The target is a bacterial CENP-V/GFA domain-containing protein, and the sequence shown may be just one domain of it. The site is a helical stretch and its neighbouring loops, a largely polar surface with some nonpolar patches. The binder is a nanobody (VHH) of 123 residues. All structures and binding outcomes here are computed, not measured.

Target sequence: MVDVPLRCSCGSVQGMASNVSAKSGVRLTCYCDDCQKFAQYLGRSDILDEYGGTDIFQITPSQIKFTQGSEQLRCVRLKEKGLFRWYTECCKTPIGNTISAGMAFIGTIHNIMDDDSVRDQNLGPRRGNVHSKFAIKPIPGEKKPSSFPLGLLAKIFLKMFIWKIKGMHRPSPFFDKNGQPVVKPTVLK

Starting nanobody: QVQLQESGGGLVQAGGSLRLSCAASGRRPFLYVMGWFRQAPGKEREFVTAISSNGGTTNYADSVKGRFTISRDNAKNTAYLQMNSLKPEDTAVYYCAGGYPLDPNSPEGYQYWGQGTQVTVSS

In silico complex, binder last:
């Protein structure tokens, strides 16, 4: 278990993801439309690989703490009932995607995690590609584009259930004690 | 990073036609929304039209409805503006815009912009 530093691109926002290991979370590459749209919304298509995917490490909100620059946090929803998509205003660095205040889940986007050189060591290998049918060009070595591998989906739901029972949705840097997002979301049309 | 380049502008007489093109290039040139704005001398930049990536959502400014048609070729990452029945009041610099805007009709929402191409409609 290690603590992973969090840092936005310009350095104004800093924090920590605590108790991280290859076994404690789920690391995957997501190619979905919404991840790609979020990147374009931010003007940060640099977070996507050449096939349109971005690395996501799925952990709990209670593991994340911002130590500097939390006033820069912003939230967008691509539609009225979509995921809460968190980013830093200062340099438009994506942070991650949450479902709701009651869900012990955040899909943390690799760009907020400091130091690429040790990421594989700290987070373990990527477990797979999800939503690869939305890739902007064929992914090498992928035999059949997929929505979401069932085994990986089941693992994520099992972890979310265990995390919820353990109360790991709280405390959260994203939702207050009343279950409201700490900043008012901008909803895209 | 995406670069947008307009082409096809020029001088045309009233009642004529022009076809503008906007090619997106770069490492990840695909854009979910592509649109056209225009700016006449002494005026604010104004919305002309926009098209979504699946072609299913298109908007036109009232001043160009029925005369202008937007289309796109996603394989070429290119948007097109067919301008028919041109009027002297269509004279402007036409800018291509792209990205995933909060409001497709508002220029502030677009993440990428071309340098513009001049369209001049003579009487």

Residues are numbered sequentially along each chain, not by an antibody scheme. Each mutant is made from, and compared with, the best design so far.

## Mutant 1: Y100->R

Q: The binder's Y100, in CDR3, rests against target K37, Q40, Y41 and L188. Does Y100->R reduce the predicted affinity?

A: Yes, predicted affinity decreases, so the starting design stays. The mutant cannot be placed reliably on the target. Arginine probably covers this patch less well than a flat ring, and it brings positive charge near target K37.

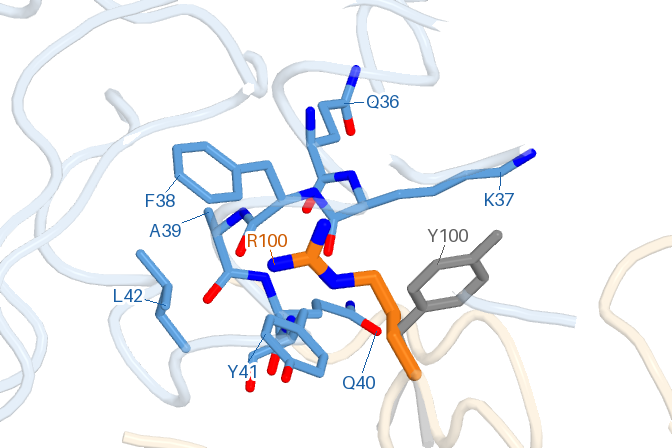
Y100->R overlaid on the earlier pose, with the old side chain gray, the new one orange and target residues, including K37, Q40 and Y41, blue. In every panel, a dashed line is a polar contact in that particular model; the discussion ignores those that don't recur across predictions.

## Mutant 2: Y32->E

Q: In CDR1, the binder's Y32 hydrogen-bonds to target D33 and lies against Q36, K37 and Q40, while its backbone bonds to Q40. How does Y32->E affect the computed favourability of binding?

A: It is predicted to go down, and the edit is dropped. No dependable pose emerges. A likely cause is that glutamate offers little nonpolar surface and puts negative charge beside target D33.

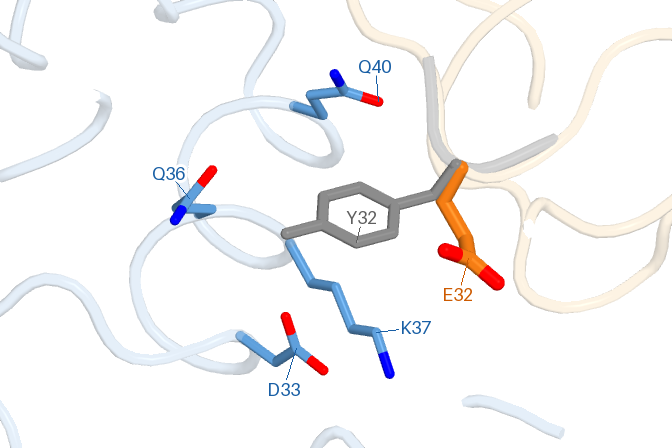
Y32->E overlaid on the earlier pose, with target D33, Q36, K37 and Q40.

## Mutant 3: Y32->L

Q: Y32->L puts an aliphatic side chain where the binder's tyrosine meets target D33, Q36, K37 and Q40. With only this difference, would modelled binding remain the same?

A: No, modelled binding would decrease, so tyrosine stays. The mutant's placement is uncertain. Leucine is hydrophobic, but its forked end may fit poorly against this face of the helix.

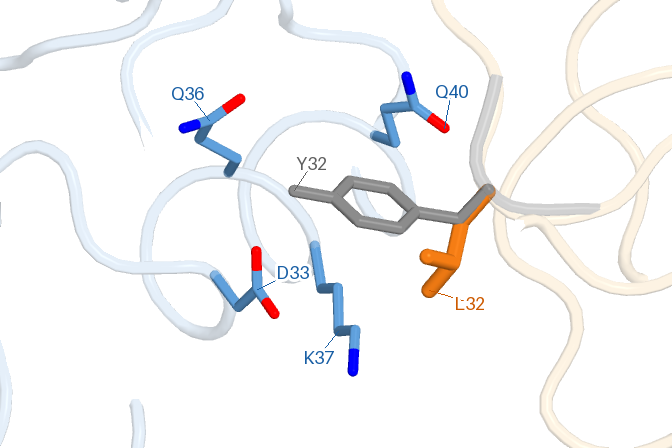
Y32->L superimposed on the earlier pose, beside target D33, Q36, K37 and Q40.

## Mutant 4: Y112->F

Q: The binder's Y112, in CDR3, only grazes target G43 and S45. In short, what is the expected effect of Y112->F?

A: It is expected to diminish binding and is not kept. No clear binding geometry is found. Only a hydroxyl is removed, which suggests a useful polar role for that group, though such faint contacts do not explain the loss.

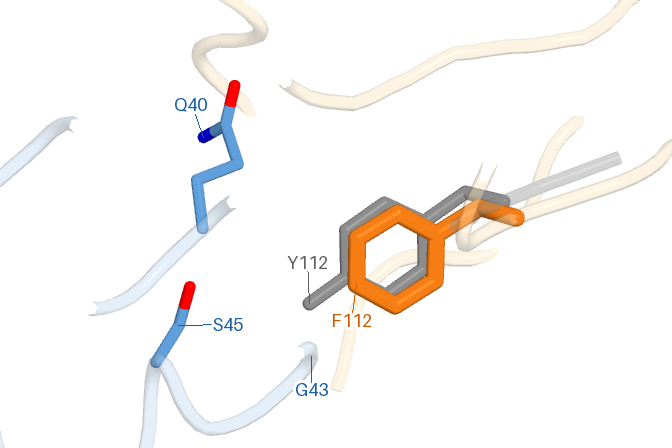
Y112->F near target Q40, G43 and S45.

## Mutant 5: L102->P

Q: The binder's L102, in CDR3, leans on target T186 and L188. Is L102->P predicted to favour binding or disfavour it?

A: It is predicted to favour it, and this mutant becomes the best design so far. Proline keeps the contact with target L188 and trades T186 for Y41. Proline rings often sit well against aromatic side chains, and the restricted backbone may also steady the loop.

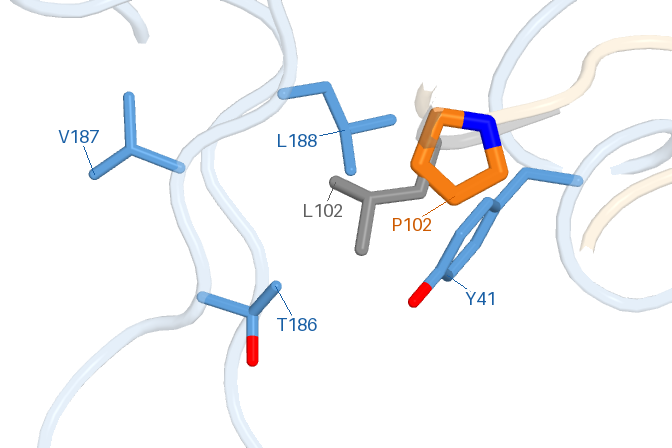
L102->P with target Y41, T186, V187 and L188.

## Mutant 6: Y32->G

Q: In the binder carrying P102, Y32 still hydrogen-bonds to target D33 and touches D33, Q36, K37 and Q40. Does Y32->G reduce the predicted affinity?

A: Yes, predicted affinity falls sharply, and the edit is discarded. The nanobody has no well-defined position on the target. Glycine presumably leaves a gap against the helix and loosens the backbone that bonds to target Q40.

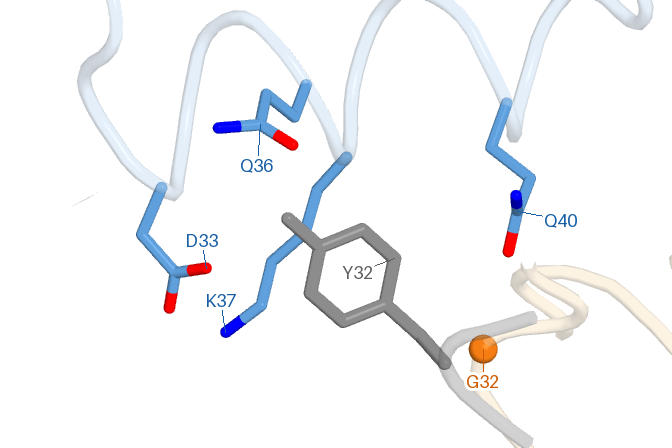
Y32->G overlaid on the earlier pose, facing target D33, Q36, K37 and Q40.

## Mutant 7: L31->N

Q: The binder's L31, in CDR1, makes only a glancing contact with target Q40. How does L31->N affect the computed favourability of binding?

A: Computed favourability drops steeply, so leucine stays. No trustworthy pose results, and the original contact is too slight to explain why. Leucine may support the shape of CDR1 in a way that polar asparagine cannot.

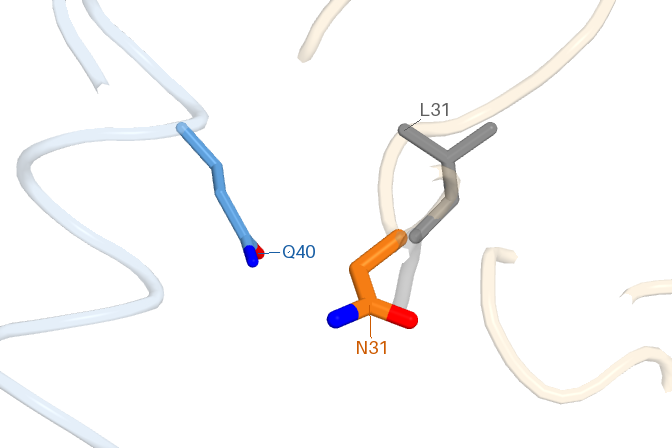
L31->N beside target Q40.

## Mutant 8: Y32->N

Q: Y32->N puts a small amide where the binder's ring contacts target D33, Q36, K37 and Q40. If this were the only difference from the best design so far, would modelled binding remain the same?

A: No, modelled binding would decrease, and the edit is set aside. The nanobody adopts a different pose, in which its N32 hydrogen-bonds to the backbone of target C91. A short polar side chain may offer too little packing to hold the original arrangement.

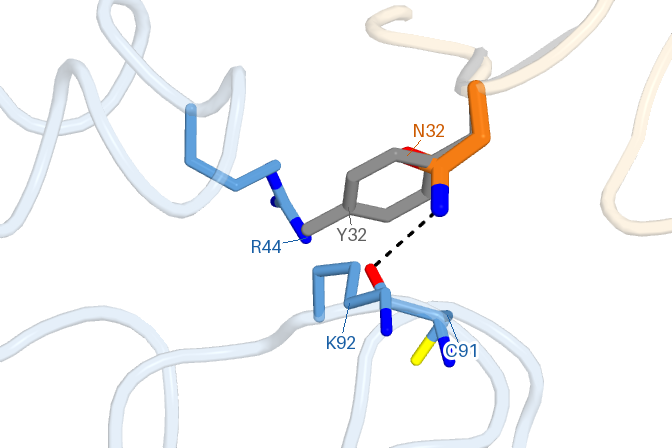
Y32->N with the earlier binder overlaid on the new pose, near target R44, C91 and K92.

## Mutant 9: Y100->G

Q: The binder's Y100 spans target K37, Q40, Y41 and L188. Briefly, what is the expected effect of Y100->G?

A: It is expected to diminish binding greatly, so tyrosine is retained. The complex cannot be modelled with confidence. Together with the arginine mutant, this suggests that the patch depends on the broad, uncharged surface of the ring.

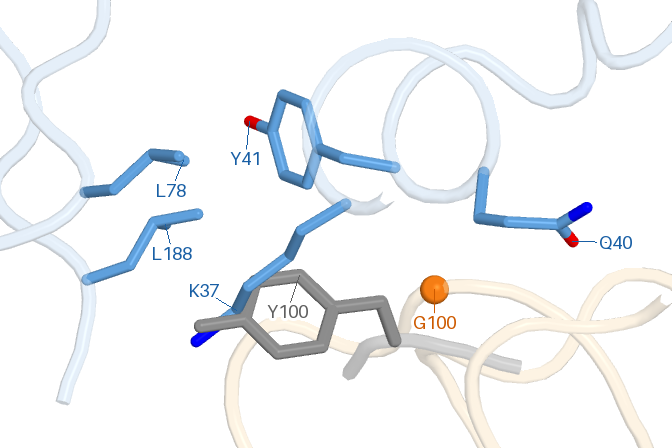
Y100->G with target K37, Q40, Y41, L78 and L188.

## Mutant 10: Y32->I

Q: The binder's Y32 lies along target Q36, K37 and Q40 and hydrogen-bonds to D33. Is Y32->I predicted to favour binding or disfavour it?

A: It is predicted to favour it, and I32 joins P102 in the best design so far. Isoleucine loses target D33 but keeps Q36, K37 and Q40, including the bond from its backbone to Q40. Elsewhere, binder F30 gains target I136, binder Q111 gains target Q40, binder R28 shifts its packing from target L48 to E50, and binder Y100 loses target L188.

The bond to target D33 thus appears dispensable. Since leucine fares worse, albeit in the starting design, hydrophobicity alone is an unlikely explanation. Isoleucine branches next to the backbone, which may improve the fit or the loop's shape.

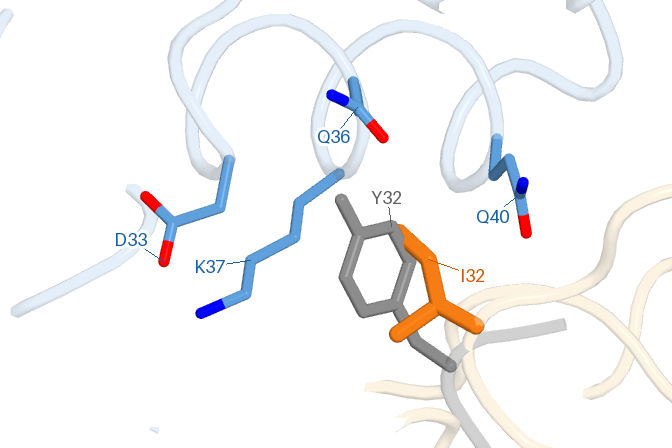
Y32->I with target D33, Q36, K37 and Q40.

## Mutant 11: P102->V

Q: The binder's P102 sits against target Y41 and L188. Does P102->V reduce the predicted affinity?

A: Yes, predicted affinity decreases greatly, so proline stays. Valine touches the same target residues, while binder Q111 loses its contact with target Q40. That change hardly accounts for so large a drop. As proline also outperforms leucine, its hold on the backbone may be what counts.

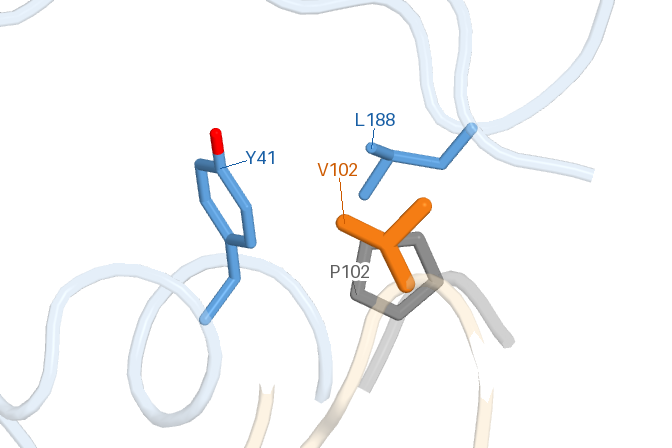
P102->V beside target Y41 and L188.

## Mutant 12: F30->L

Q: The binder's F30, in CDR1, touches target I136, and its backbone hydrogen-bonds to target Q40. How does F30->L affect the computed favourability of binding?

A: It is predicted to go down a long way, and the edit is dropped. No convincing pose is found. Leucine could make the same backbone bond, so the loss probably lies with the ring, which may reach target I136 better or brace CDR1.

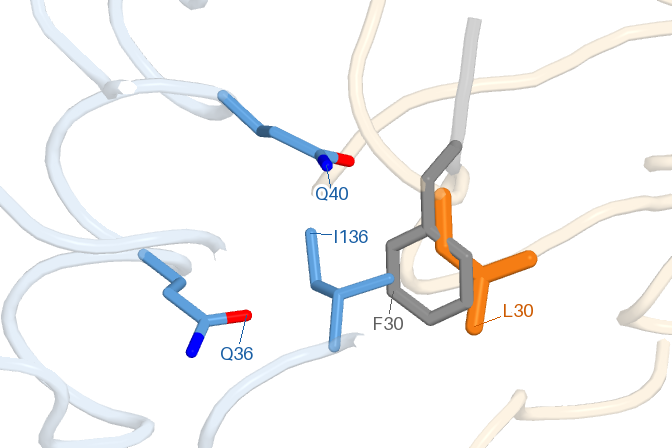
F30->L overlaid on the earlier pose, with target Q36, Q40 and I136.

## Mutant 13: R28->Y

Q: The binder's R28, in CDR1, contacts target S45, D49 and E50 and hydrogen-bonds to the backbone of target L48. With R28->Y as the only difference, would modelled binding remain the same?

A: No, modelled binding would increase greatly, and Y28 is carried forward with I32 and P102. Tyrosine hydrogen-bonds to target Q36 and Q40 and nestles among them and S45, L48, G52 and I136. Binder R27 now bonds to the backbone of target D46 and L48 and touches E50, while binder I32 loses target Q36.

The ring probably fills a hollow where its hydroxyl finds polar partners, leaving the neighbouring arginine to take over at the target's acidic loop.

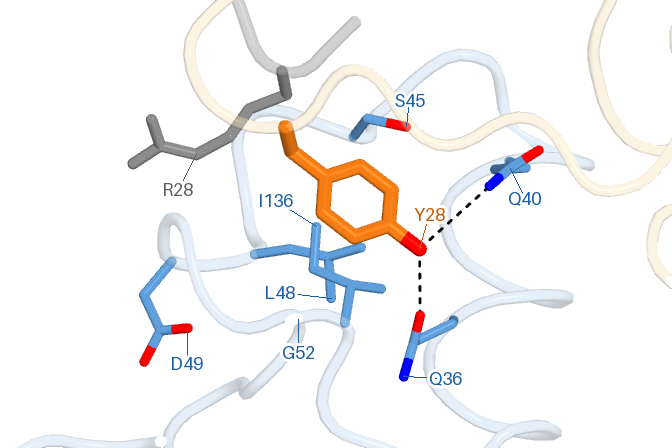
R28->Y among target Q36, Q40, S45, L48, D49, G52 and I136.

## Mutant 14: Y28->K

Q: The binder's Y28 bonds to target Q36 and Q40 and touches S45, L48, G52 and I136. What is the expected effect of Y28->K?

A: It is expected to diminish binding severely and is not kept. Lysine bonds to the backbone of target L48 and lies against L48 and D49, much like the original arginine. Binder I32 regains target Q36, but binder R27 loses its hold on target D46, L48 and E50. A flexible positive side chain seems drawn to the acidic loop, leaving the hollow empty.

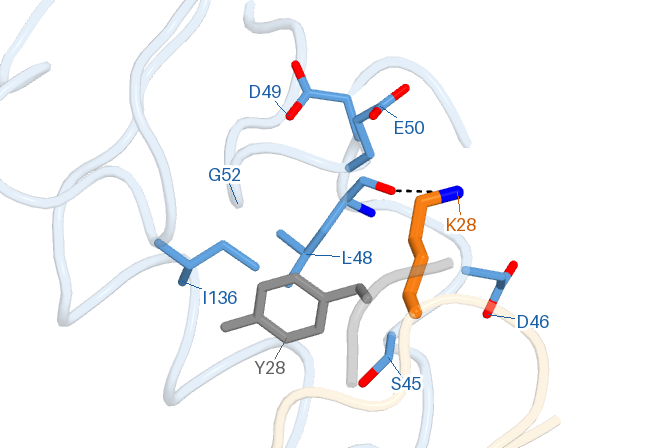
Y28->K near target S45, D46, L48, D49, E50, G52 and I136.

## Mutant 15: G99->N

Q: The binder's G99, in CDR3, just brushes target Q40. Is G99->N predicted to favour binding or disfavour it?

A: It is predicted to disfavour it strongly, so glycine stays. The pose is unresolved, and the contacts offer no explanation. There may be no room for a side chain, or the loop may need backbone angles that suit glycine best.

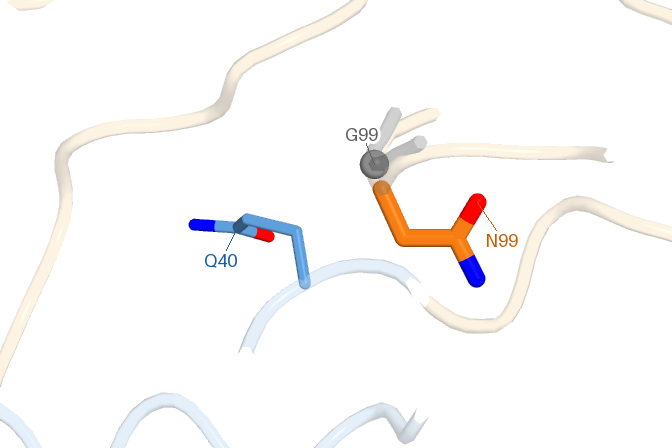
G99->N next to target Q40.

## What this target wants

The best design overall is R28->Y + Y32->I + L102->P, with a confidently modelled interface and predicted binding far stronger than the starting nanobody's.

Final nanobody: QVQLQESGGGLVQAGGSLRLSCAASGRYPFLIVMGWFRQAPGKEREFVTAISSNGGTTNYADSVKGRFTISRDNAKNTAYLQMNSLKPEDTAVYYCAGGYPPDPNSPEGYQYWGQGTQVTVSS

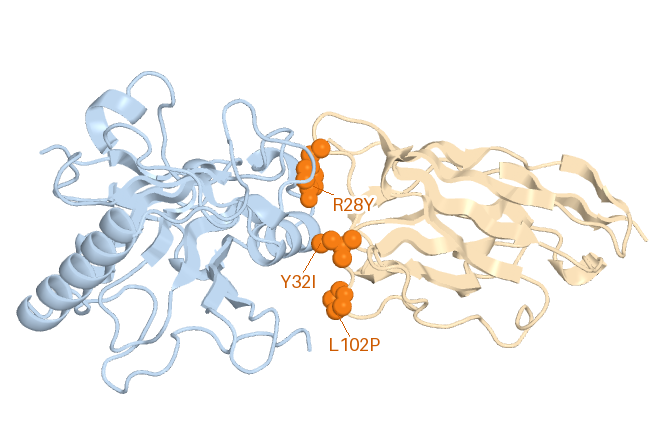
The whole final complex, with the target pale blue, the binder pale orange and the side chains changed by R28->Y + Y32->I + L102->P as orange spheres.

The predictions favour a binder that surrounds target Q40 with closely fitting, uncharged side chains. In CDR1, that means a tyrosine at 28 bonding to target Q36 and Q40, a phenylalanine at 30 against target I136, and an isoleucine at 32 against target K37 and Q40. Positive charge appears well placed at binder R27, beside the acidic loop.

In CDR3, they favour a tyrosine at 100 across target K37, Q40, Y41 and L188, the last of which it touches again in the final model, and a proline at 102 against target Y41 and L188. Binder Q111 bonds to the backbone of target Y41, and binder Y112 to target G43 and S45.

The predictions argue against positive charge at binder positions 28 and 100, glycine at 100, and glycine, leucine, glutamate or asparagine at 32. They also disfavour seemingly mild swaps such as F30->L and Y112->F, and they suggest leaving binder L31 and G99 alone, although both hardly meet the target.